# A nanobody against a DUF4325 domain

The target is a DUF4325 domain-containing protein from Bacteroidota.

Target sequence: MTKLDNAVVEAKIIKAVDEIKNKLKIDAVVVNIEFCPGKFISSQILVTLMGRIADSLEVNIPENCYIFHDKKTLKQLTIKEAAQKLIKEAQNEK

Starting nanobody (numbered sequentially, not by an antibody scheme): QVQLVESGGGLAQAGGSLRLSCAASGRGENILILAWFRQPPGKEREFVAAGDTSMSFTYYADSVKGRFTISRDNAKNTVYLQMNSLKPEDTAVYYCAALTIDRRDRSKLDLYWGQGTQVTVSS

A model of the two together, with the target as the first chain:
């Protein structure tokens, strides 16, 4: 079972989102653990980024798991919350 | 790989309008974001506008917000930049760009550029 640190996962998510911002030179957006990617970035893009993040962490995330929103409440999650969800789902690999 | 070809640039008077087009071809399925950039004379290339492929989320530089609109025609695989209320400060070479991810190597996030089209706004 892979042990993941919250801070490491948060940093990987921030890096992935920030890389898009930096490539596009969008300087006005601050990407920190309180940022909600799903409020600003389409789910199509975020699913792709989730794959990049999982690869960089060397974990598997179930295909039906989307870490950037809560299916029950439809709330768009902060990066902090998304990291917690990723750690939970990766540790539940089947 | 993705190829991008801009058109629609030219000369406009201040207060006028132009519509730029960008035709995308090649591996369009790898495209995440479509964008417009510009390079004013003697300055670095700067961000103008971007959107996802469905244009459900769009972003604009403050200097063009409310005057420029990015859009897409999915049937023609063409991205547009409608430029209204043009100012001399909008004079630049405008570039279409596509941010892509390689499906075989998701560590590769690449930005592809068109050749650019000149927009000149006179007083």
């Amino acid at each position: 079972m892979t042990k993941l640190d919250n801070a490491v996962v948060e940093a990987k998510i921030i890096k992935a989102v920030d890389e898009i911002k930096n490539k596009l030179k969008i300087d006005a957006v601050v990407v920190n653990i309180e940022f909600c990617p799903g409020k600003f970035i389409s789910s199509q893009i975020l699913v792709t980024l989730m794959g990049r993040i999982a690869d960089s962490l060397e974990v598997n995330i179930p295909e039906n798991c989307y870490i950037f929103h809560d299916k029950k409440t439809l709330k768009q999650l902060t990066i902090k919350e998304a990291a917690q969800k990723l750690i939970k789902e990766a540790q539940n690999e089947k | 790989q993705v190829q991008l070809v801009e058109s629609g640039g030219g000369l406009a008077q201040a207060g006028g309008s132009l519509r730029l087009s960008c035709a995308a071809s090649g591996r369009g399925e790898n495209i995440l974001i479509l964008a417009w950039f510009r390079q004013p004379p003697g300055k670095e290339r700067e961000f103008v506008a971007a959107g996802d492929t469905s244009m459900s989320f769009t972003y604009y530089a403050d200097s063009v917000k409310g005057r420029f609109t990015i859009s897409r025609d999915n049937a023609k695989n063409t991205v547009y930049l409608q430029m209204n209320s043009l100012k001399p400060e909008d004079t630049a070479v405008y570039y279409c760009a596509a941010l892509t991810i390689d499906r075989r190597d998701r560590s590769k996030l690449d930005l592809y550029w068109g050749q650019g089209t000149q927009v000149t706004v006179s007083s």

Every complex described here is a computed model, and every outcome is a prediction drawn from such models rather than a measurement.

## CDR2 and the middle of CDR3

Round 1 makes the swap F57S in the binder's CDR2, where Phe57 lies against target residues Lys39, Phe40, Ile41 and Ser42. The predicted effect is negative, and the starting design remains the incumbent. The variant has no reliable binding pose, probably because serine is too small to cover the surface that the ring covered.

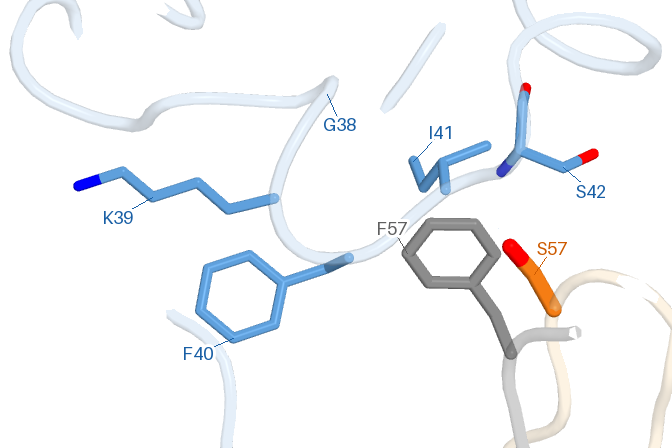
F57S beside target Gly38 to Ser42, with the old side chain in gray, the new one in orange and target residues in blue. In every panel, a dashed line is a polar contact in that particular model; a bond that most other predictions lack is treated as absent in the text.

Round 2 reverses a charge with R103E, at a CDR3 arginine that has no lasting contact with the target. The variant ranks better and becomes the incumbent. Glu103 makes no steady contact either, but binder Arg106 gains a hydrogen bond to the backbone of target Gly51 and rests against target Arg52, while binder Leu109 meets target Lys23. Binder Leu32 leaves target Thr48, and binder Asp52 loses its hydrogen bond to target Ser42. The benefit seems indirect: less positive charge may help this arginine-rich loop settle near the target's basic side chains.

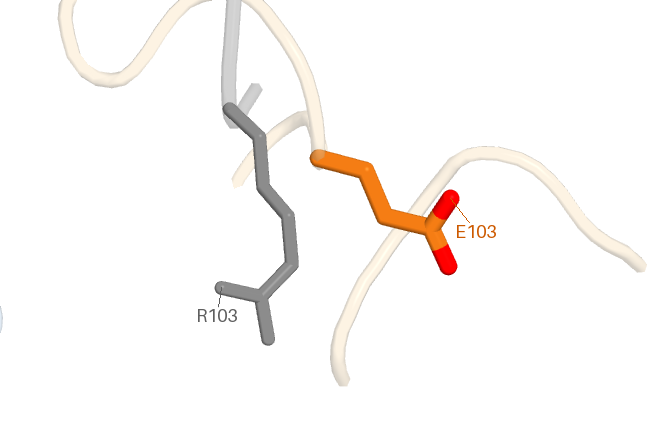
R103E, with no target residue near enough to be drawn.

## The loops around target Ser42 and Ile45

Round 3 combines L32D/F57W/L111F. Leu32 in CDR1 leans on target Ile45, Phe57 covers target Lys39 to Ser42, and Leu111 in CDR3 grazes target Lys23 and Leu24. The combination comes out far behind in the prediction and cannot be placed with confidence. A carboxylate beside the nonpolar target Ile45 is a plausible liability, but this round does not separate the swaps.

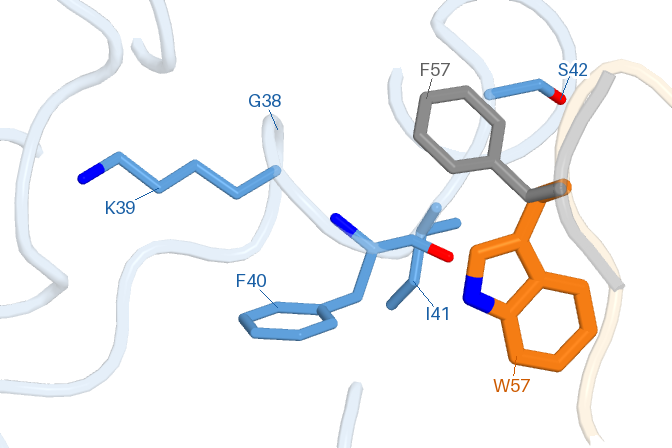
F57W laid onto the earlier design's pose, beside target Gly38 to Ser42.

Round 4 tries L32Q/T53Y/F57S, changing the same leucine and phenylalanine along with Thr53, a CDR2 residue that brushes target Gln44. The result is expected to be a much weaker binder, and no dependable pose emerges. F57S has already been unfavorable alone; what the polar glutamine and bulky tyrosine add is unknown.

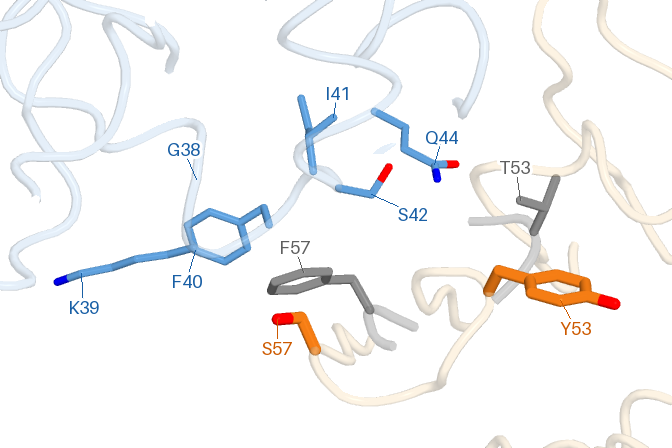
F57S and T53Y with target Gly38 to Ser42 and Gln44.

In round 5 the swaps are L32R/A35P/D52G. Binder Leu32 contacts target Ile45, Ala35 in CDR1 just reaches target Leu24, and Asp52 in CDR2 sits against target Ser42. The set is predicted to be severely damaging, leaving the binding geometry uncertain. Proline restricts a backbone and glycine loosens it, so the binder's own shape may suffer, quite apart from the new charge beside target Ile45.

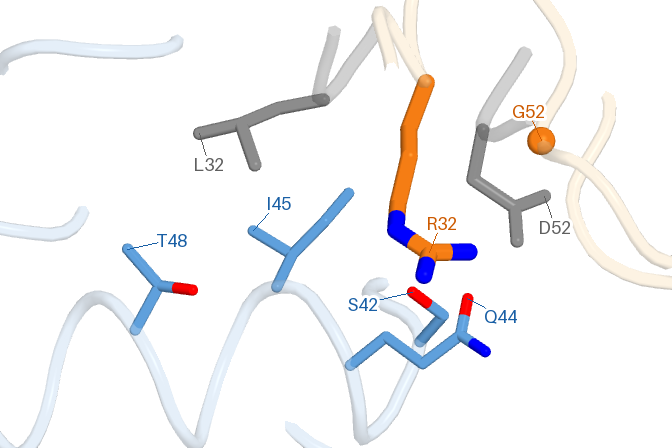
L32R and D52G laid onto the earlier pose, near target Ser42, Gln44, Ile45 and Thr48.

Round 6 brings F57Y/L99D/S107D. Besides the ring over target Lys39 to Ser42, it alters two CDR3 residues: Leu99, which touches target Ile20 and Lys23, and Ser107, whose backbone hydrogen-bonds to target Arg52. The variant ranks far worse, with no trustworthy pose. Burying aspartate where leucine met nonpolar surface could be costly, and tyrosine at position 57 cannot be judged in this company.

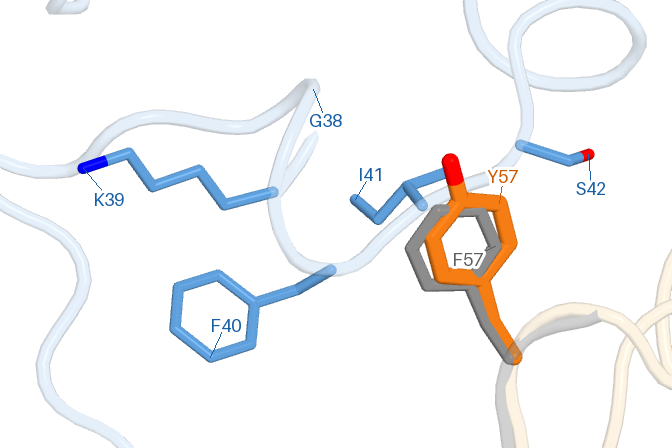
F57Y laid onto the earlier pose, alongside target Gly38 to Ser42.

Round 7 applies F57S alone to the Glu103 incumbent, again taking the ring away from target Lys39 to Ser42. The predicted effect is strongly negative. As in round 1, the binder finds no convincing placement, which suggests that the altered CDR3 cannot make up for lost packing in CDR2.

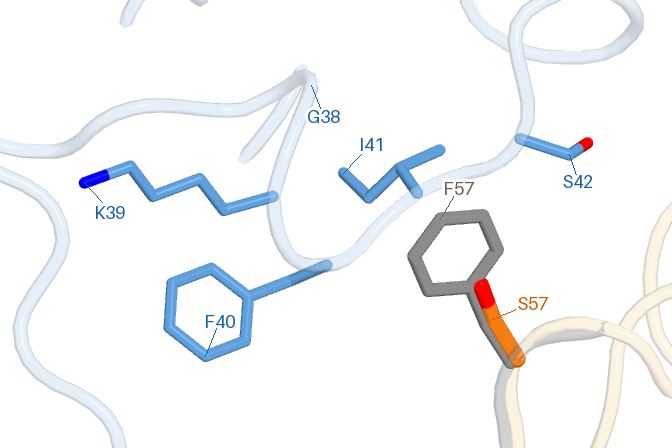
F57S laid onto the earlier pose, facing target Gly38 to Ser42.

Round 8 makes the swap F57W, enlarging the ring that lies on that same target stretch. It is predicted to be advantageous, and Trp57 joins Glu103 in the incumbent. The tryptophan hydrogen-bonds to the backbone of target Phe40 and lies against target Ile41, Ser42 and Ile45. Indole offers a broader face than phenylalanine and an NH donor, which likely explains the gain. The setback in round 3 therefore appears to involve the accompanying swaps.

Elsewhere, binder Leu32 regains target Thr48, framework Phe47 reaches target Leu24, and binder Asp52 trades simple contact with target Ser42 for a hydrogen bond. Binder Leu99 and Leu109 lose touch with target Ile20 and Lys23, respectively.

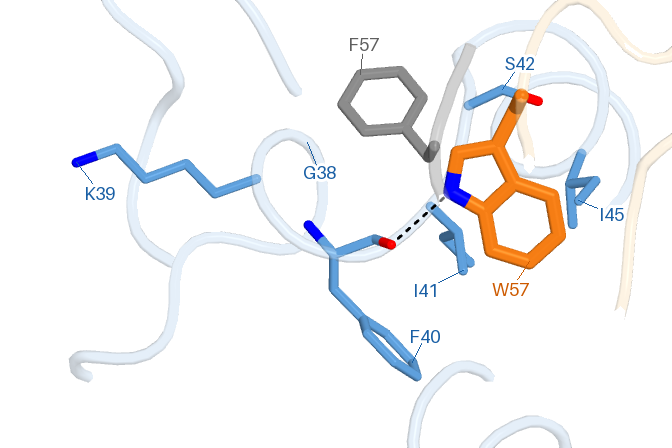
F57W with target Gly38 to Ser42 and Ile45.

## Along the target helix from Gln44 to Arg52

Round 9 introduces I101E in CDR3, where Ile101 rests on target Thr48 and Arg52. The variant falls far behind in the prediction and has no well-defined pose. Although a nearby arginine might seem to invite a salt bridge, the isoleucine probably uses the nonpolar parts of these side chains, where glutamate would shed water with little in return.

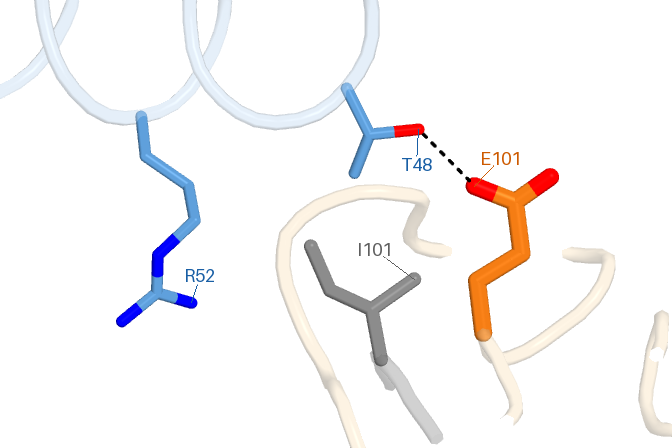
I101E beside target Thr48 and Arg52.

Round 10 tests W57T, replacing the indole that bonds to the backbone of target Phe40 and covers target Ile41, Ser42 and Ile45. It ranks much worse. Thr57 only skims target Phe40 and Ser42, and the hydrogen bond is gone. Binder Asp52 and Leu99 pick up packing with target Ser42 and Ile20, while binder Phe47 loses target Leu24. Like serine, threonine seems too short to span this patch.

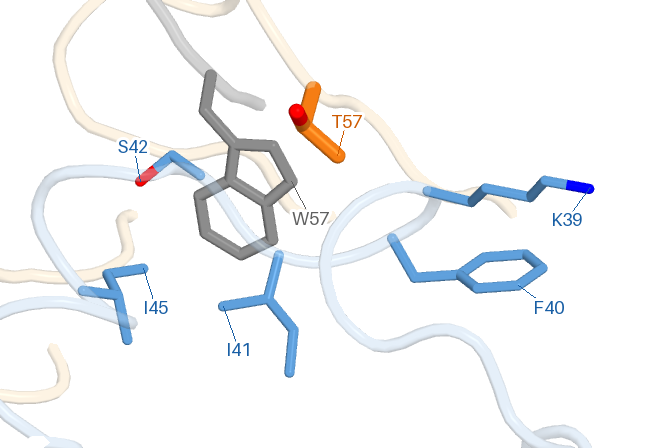
W57T with target Lys39 to Ser42 and Ile45.

Round 11 combines D52L/L99Y/L111S. Binder Asp52 hydrogen-bonds to target Ser42 and touches target Gln44, while target Lys23 is met closely by binder Leu99 and faintly by binder Leu111. A far weaker binder is expected, and its orientation is unresolved. Leucine cannot keep the aspartate's side-chain hydrogen bond, and tyrosine may crowd position 99, though neither effect is isolated.

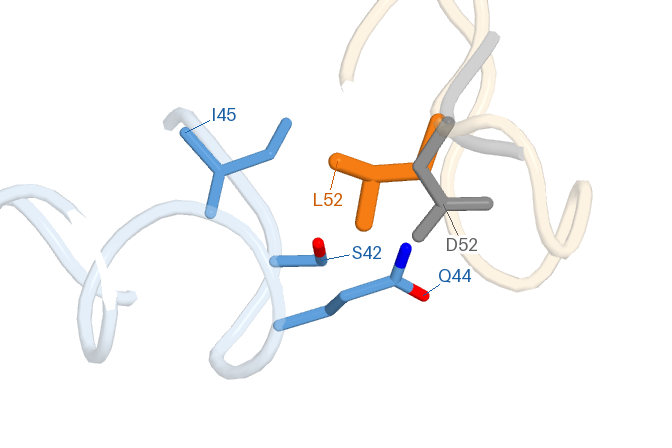
D52L laid onto the earlier pose, near target Ser42, Gln44 and Ile45.

Round 12 makes S54A in CDR2, at a serine in glancing contact with target Gln44. The swap is predicted to be tolerated, ranking about level, and the incumbent stays. Ala54 touches target Gln44 just as lightly, so the hydroxyl appears dispensable.

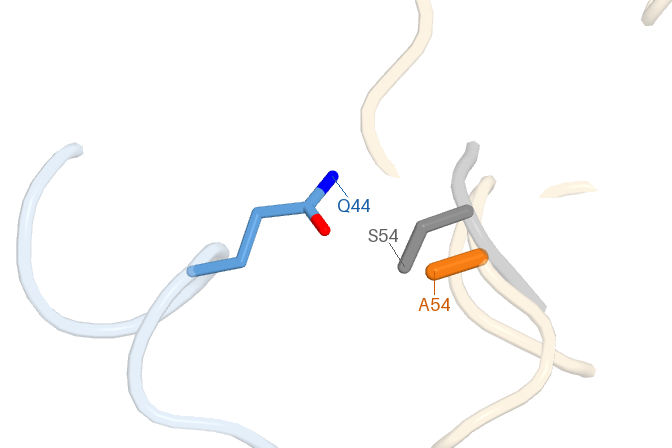
S54A next to target Gln44.

Round 13 tries L32E, at the CDR1 leucine now resting on target Thr48. The predicted effect is sharply negative. Glu32 keeps that contact and even adds a hydrogen bond to the threonine. Binder Leu109 regains target Lys23, but the backbone of binder Ser107 loses its bond to target Arg52. The contacts alone do not explain so large a drop; the cost of partly burying a charge may outweigh the new bond.

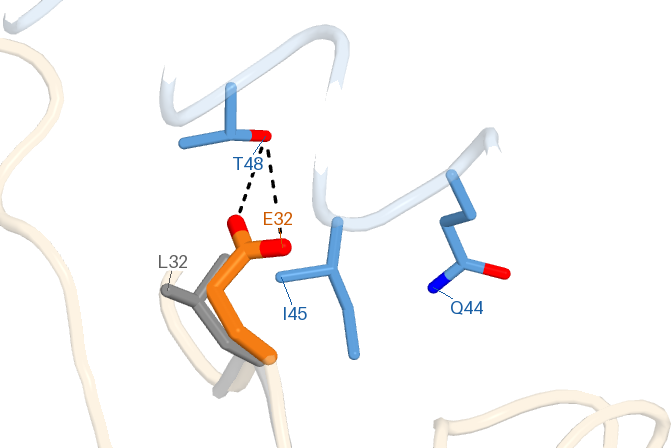
L32E with target Gln44, Ile45 and Thr48.

Round 14 applies G28T/W57T/E103Y. Neither Gly28 in CDR1 nor Glu103 in CDR3 steadily contacts the target, whereas Trp57 engages target Phe40 to Ser42 and Ile45. The variant ranks far worse and lacks a credible pose. W57T could suffice to explain this, given round 10, so little is learned about the other swaps.

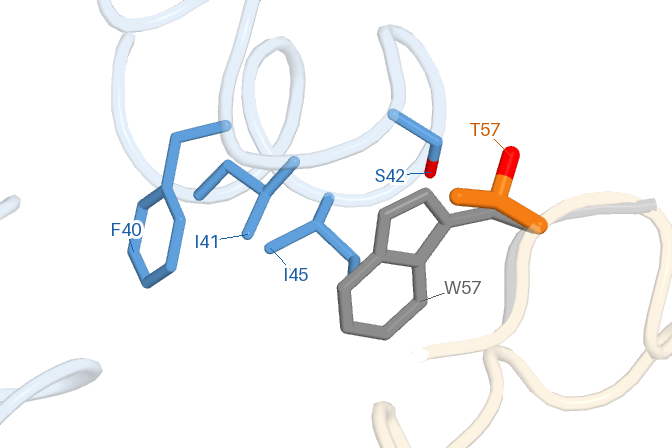
W57T laid onto the earlier pose, beside target Phe40, Ile41, Ser42 and Ile45.

Round 15 consists of D52G/T53R/I101V. Binder Asp52 bonds to target Ser42 and touches target Gln44, binder Thr53 hydrogen-bonds to that glutamine, and binder Ile101 lies on target Thr48 and Arg52. Together the swaps are predicted to be highly damaging, and the model cannot seat the binder reliably. Disrupted polar contacts in CDR2 and reduced packing in CDR3 may both contribute.

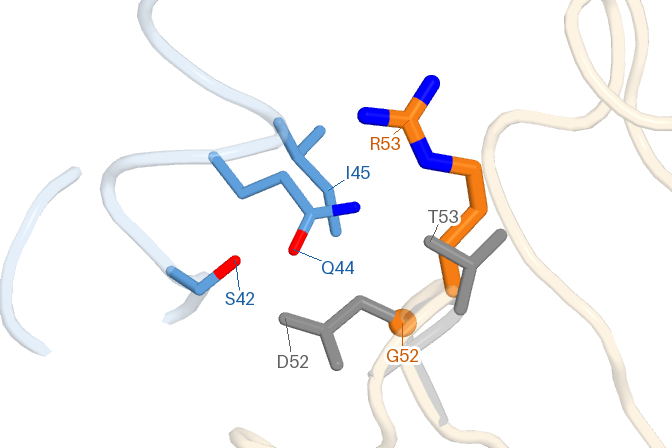
D52G and T53R laid onto the earlier pose, near target Ser42, Gln44 and Ile45.

## Target Lys23, Leu24 and the neighboring surface

Round 16 makes S54A/S56T/L99I. In CDR2, Ser54 brushes target Gln44 and Ser56 has no steady partner; in CDR3, Leu99 contacts target Lys23. This variant comes out ahead in the prediction, and all three swaps pass into the incumbent. Ile99 touches both Lys23 and Leu24 of the target, while binder Ala54 and Thr56 make no lasting contact. Binder Ala50 also reaches target Leu24, and binder Leu109 returns to target Lys23.

A better fit of the branched isoleucine is an attractive explanation, especially as S54A alone is neutral. No variant isolates L99I or S56T, however, so the credit belongs to the set.

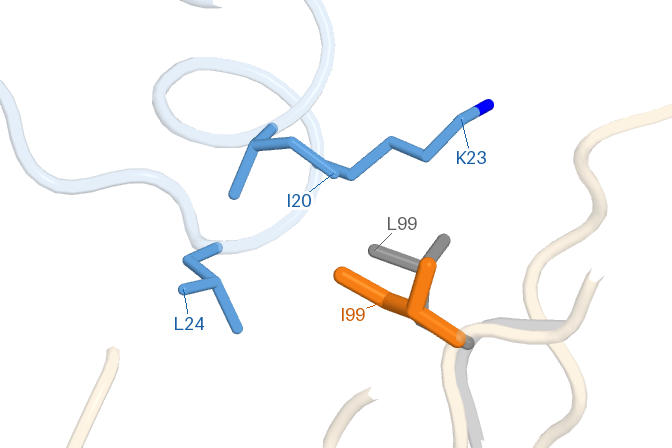
L99I with target Ile20, Lys23 and Leu24.

Round 17 tries W57S/Y59W/I101N. Binder Trp57 bonds to the backbone of target Phe40 and covers target Phe40 to Ser42 and Ile45. Its CDR2 neighbor Tyr59 lies on target Ile26 and Phe40, and binder Ile101 meets target Thr48 and Arg52. The variant is expected to bind much more weakly, with no settled pose. Polar replacements at positions 57 and 101 probably remove packing in both loops, obscuring any effect of Y59W.

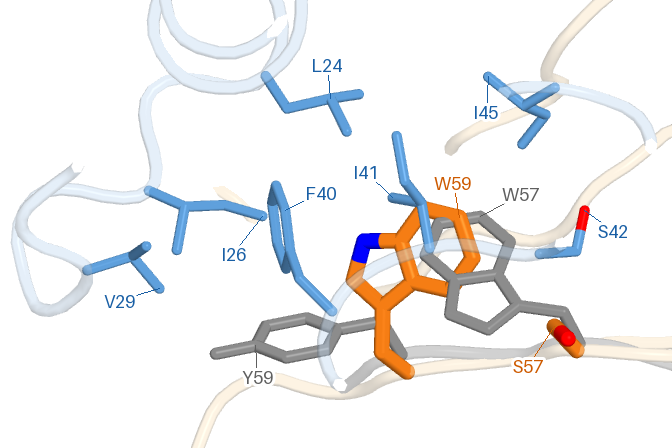
Y59W and W57S laid onto the earlier pose, with target Leu24, Ile26, Val29, Phe40 to Ser42 and Ile45.

Round 18 makes L32D alone, replacing the leucine on target Thr48. It ranks far worse, and its placement is too uncertain to read contacts from. Together with L32E, this suggests that the site suits a nonpolar side chain much better than an acid, and it makes L32D a likely contributor to the result of round 3.

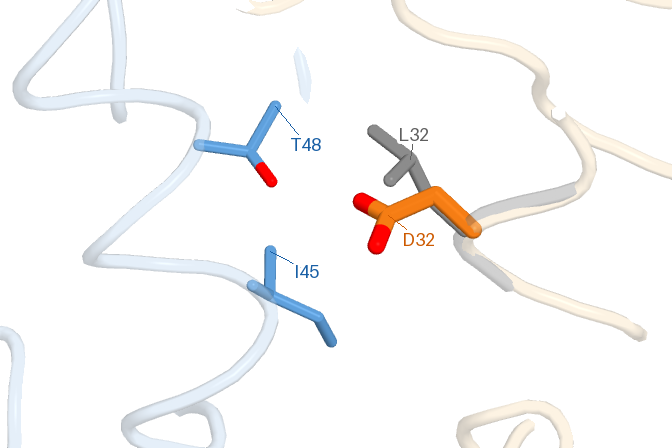
L32D laid onto the earlier pose, beside target Ile45 and Thr48.

Round 19 swaps I99T, where the isoleucine lies against target Lys23 and Leu24. The change is predicted to be very damaging, and no clear binding mode remains. Threonine keeps the branch near the backbone but is smaller and polar, so branching without nonpolar bulk seems insufficient.

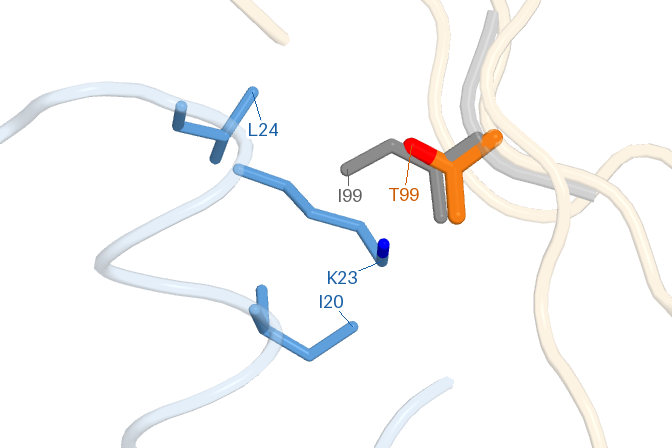
I99T laid onto the earlier pose, near target Ile20, Lys23 and Leu24.

## The whole interface

The best design is the incumbent from round 16, carrying S54A/S56T/F57W/L99I/R103E. It ranks far better than the start, and its interface is modeled with confidence.

Final sequence: QVQLVESGGGLAQAGGSLRLSCAASGRGENILILAWFRQPPGKEREFVAAGDTAMTWTYYADSVKGRFTISRDNAKNTVYLQMNSLKPEDTAVYYCAAITIDERDRSKLDLYWGQGTQVTVSS

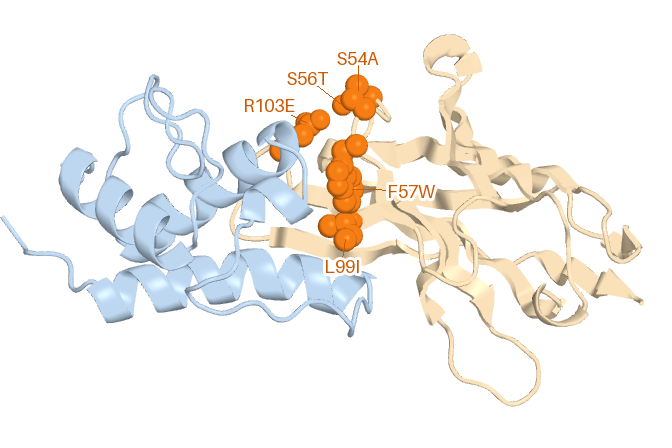
The whole final complex, with the target in pale blue, the binder in pale orange and side chains that differ from the start as orange spheres.

The predictions favor a large aromatic residue at binder position 57. Tryptophan is the best of those tried, covering target Phe40 to Ser42 and Ile45 while bonding to the target backbone. They also favor aliphatic side chains in CDR1 and CDR3: Leu32 against target Thr48, isoleucine or leucine at position 99 beside target Lys23, and Ile101 against target Thr48 and Arg52. Binder Ile33, Phe37, Phe47, Ala50 and Tyr59 complete a largely nonpolar cover over target Leu24 to Ile26, though none is tested alone.

Polar contacts flank this packing in the model. Binder Asp52 bonds to target Ser42, binder Arg106 forms a salt bridge with target Asp55, and the CDR3 backbone at positions 106 and 107 bonds to target Arg52. Away from steady contact, binder position 103 fares better with glutamate than arginine, and position 54 accepts serine or alanine.

The changes the predictions most clearly disfavor are small polar residues at binder position 57, acids at 32 or 101, and threonine at 99. Even where this target presents lysine, arginine or threonine, these binder positions appear better served by nonpolar packing than by an added charge or hydroxyl.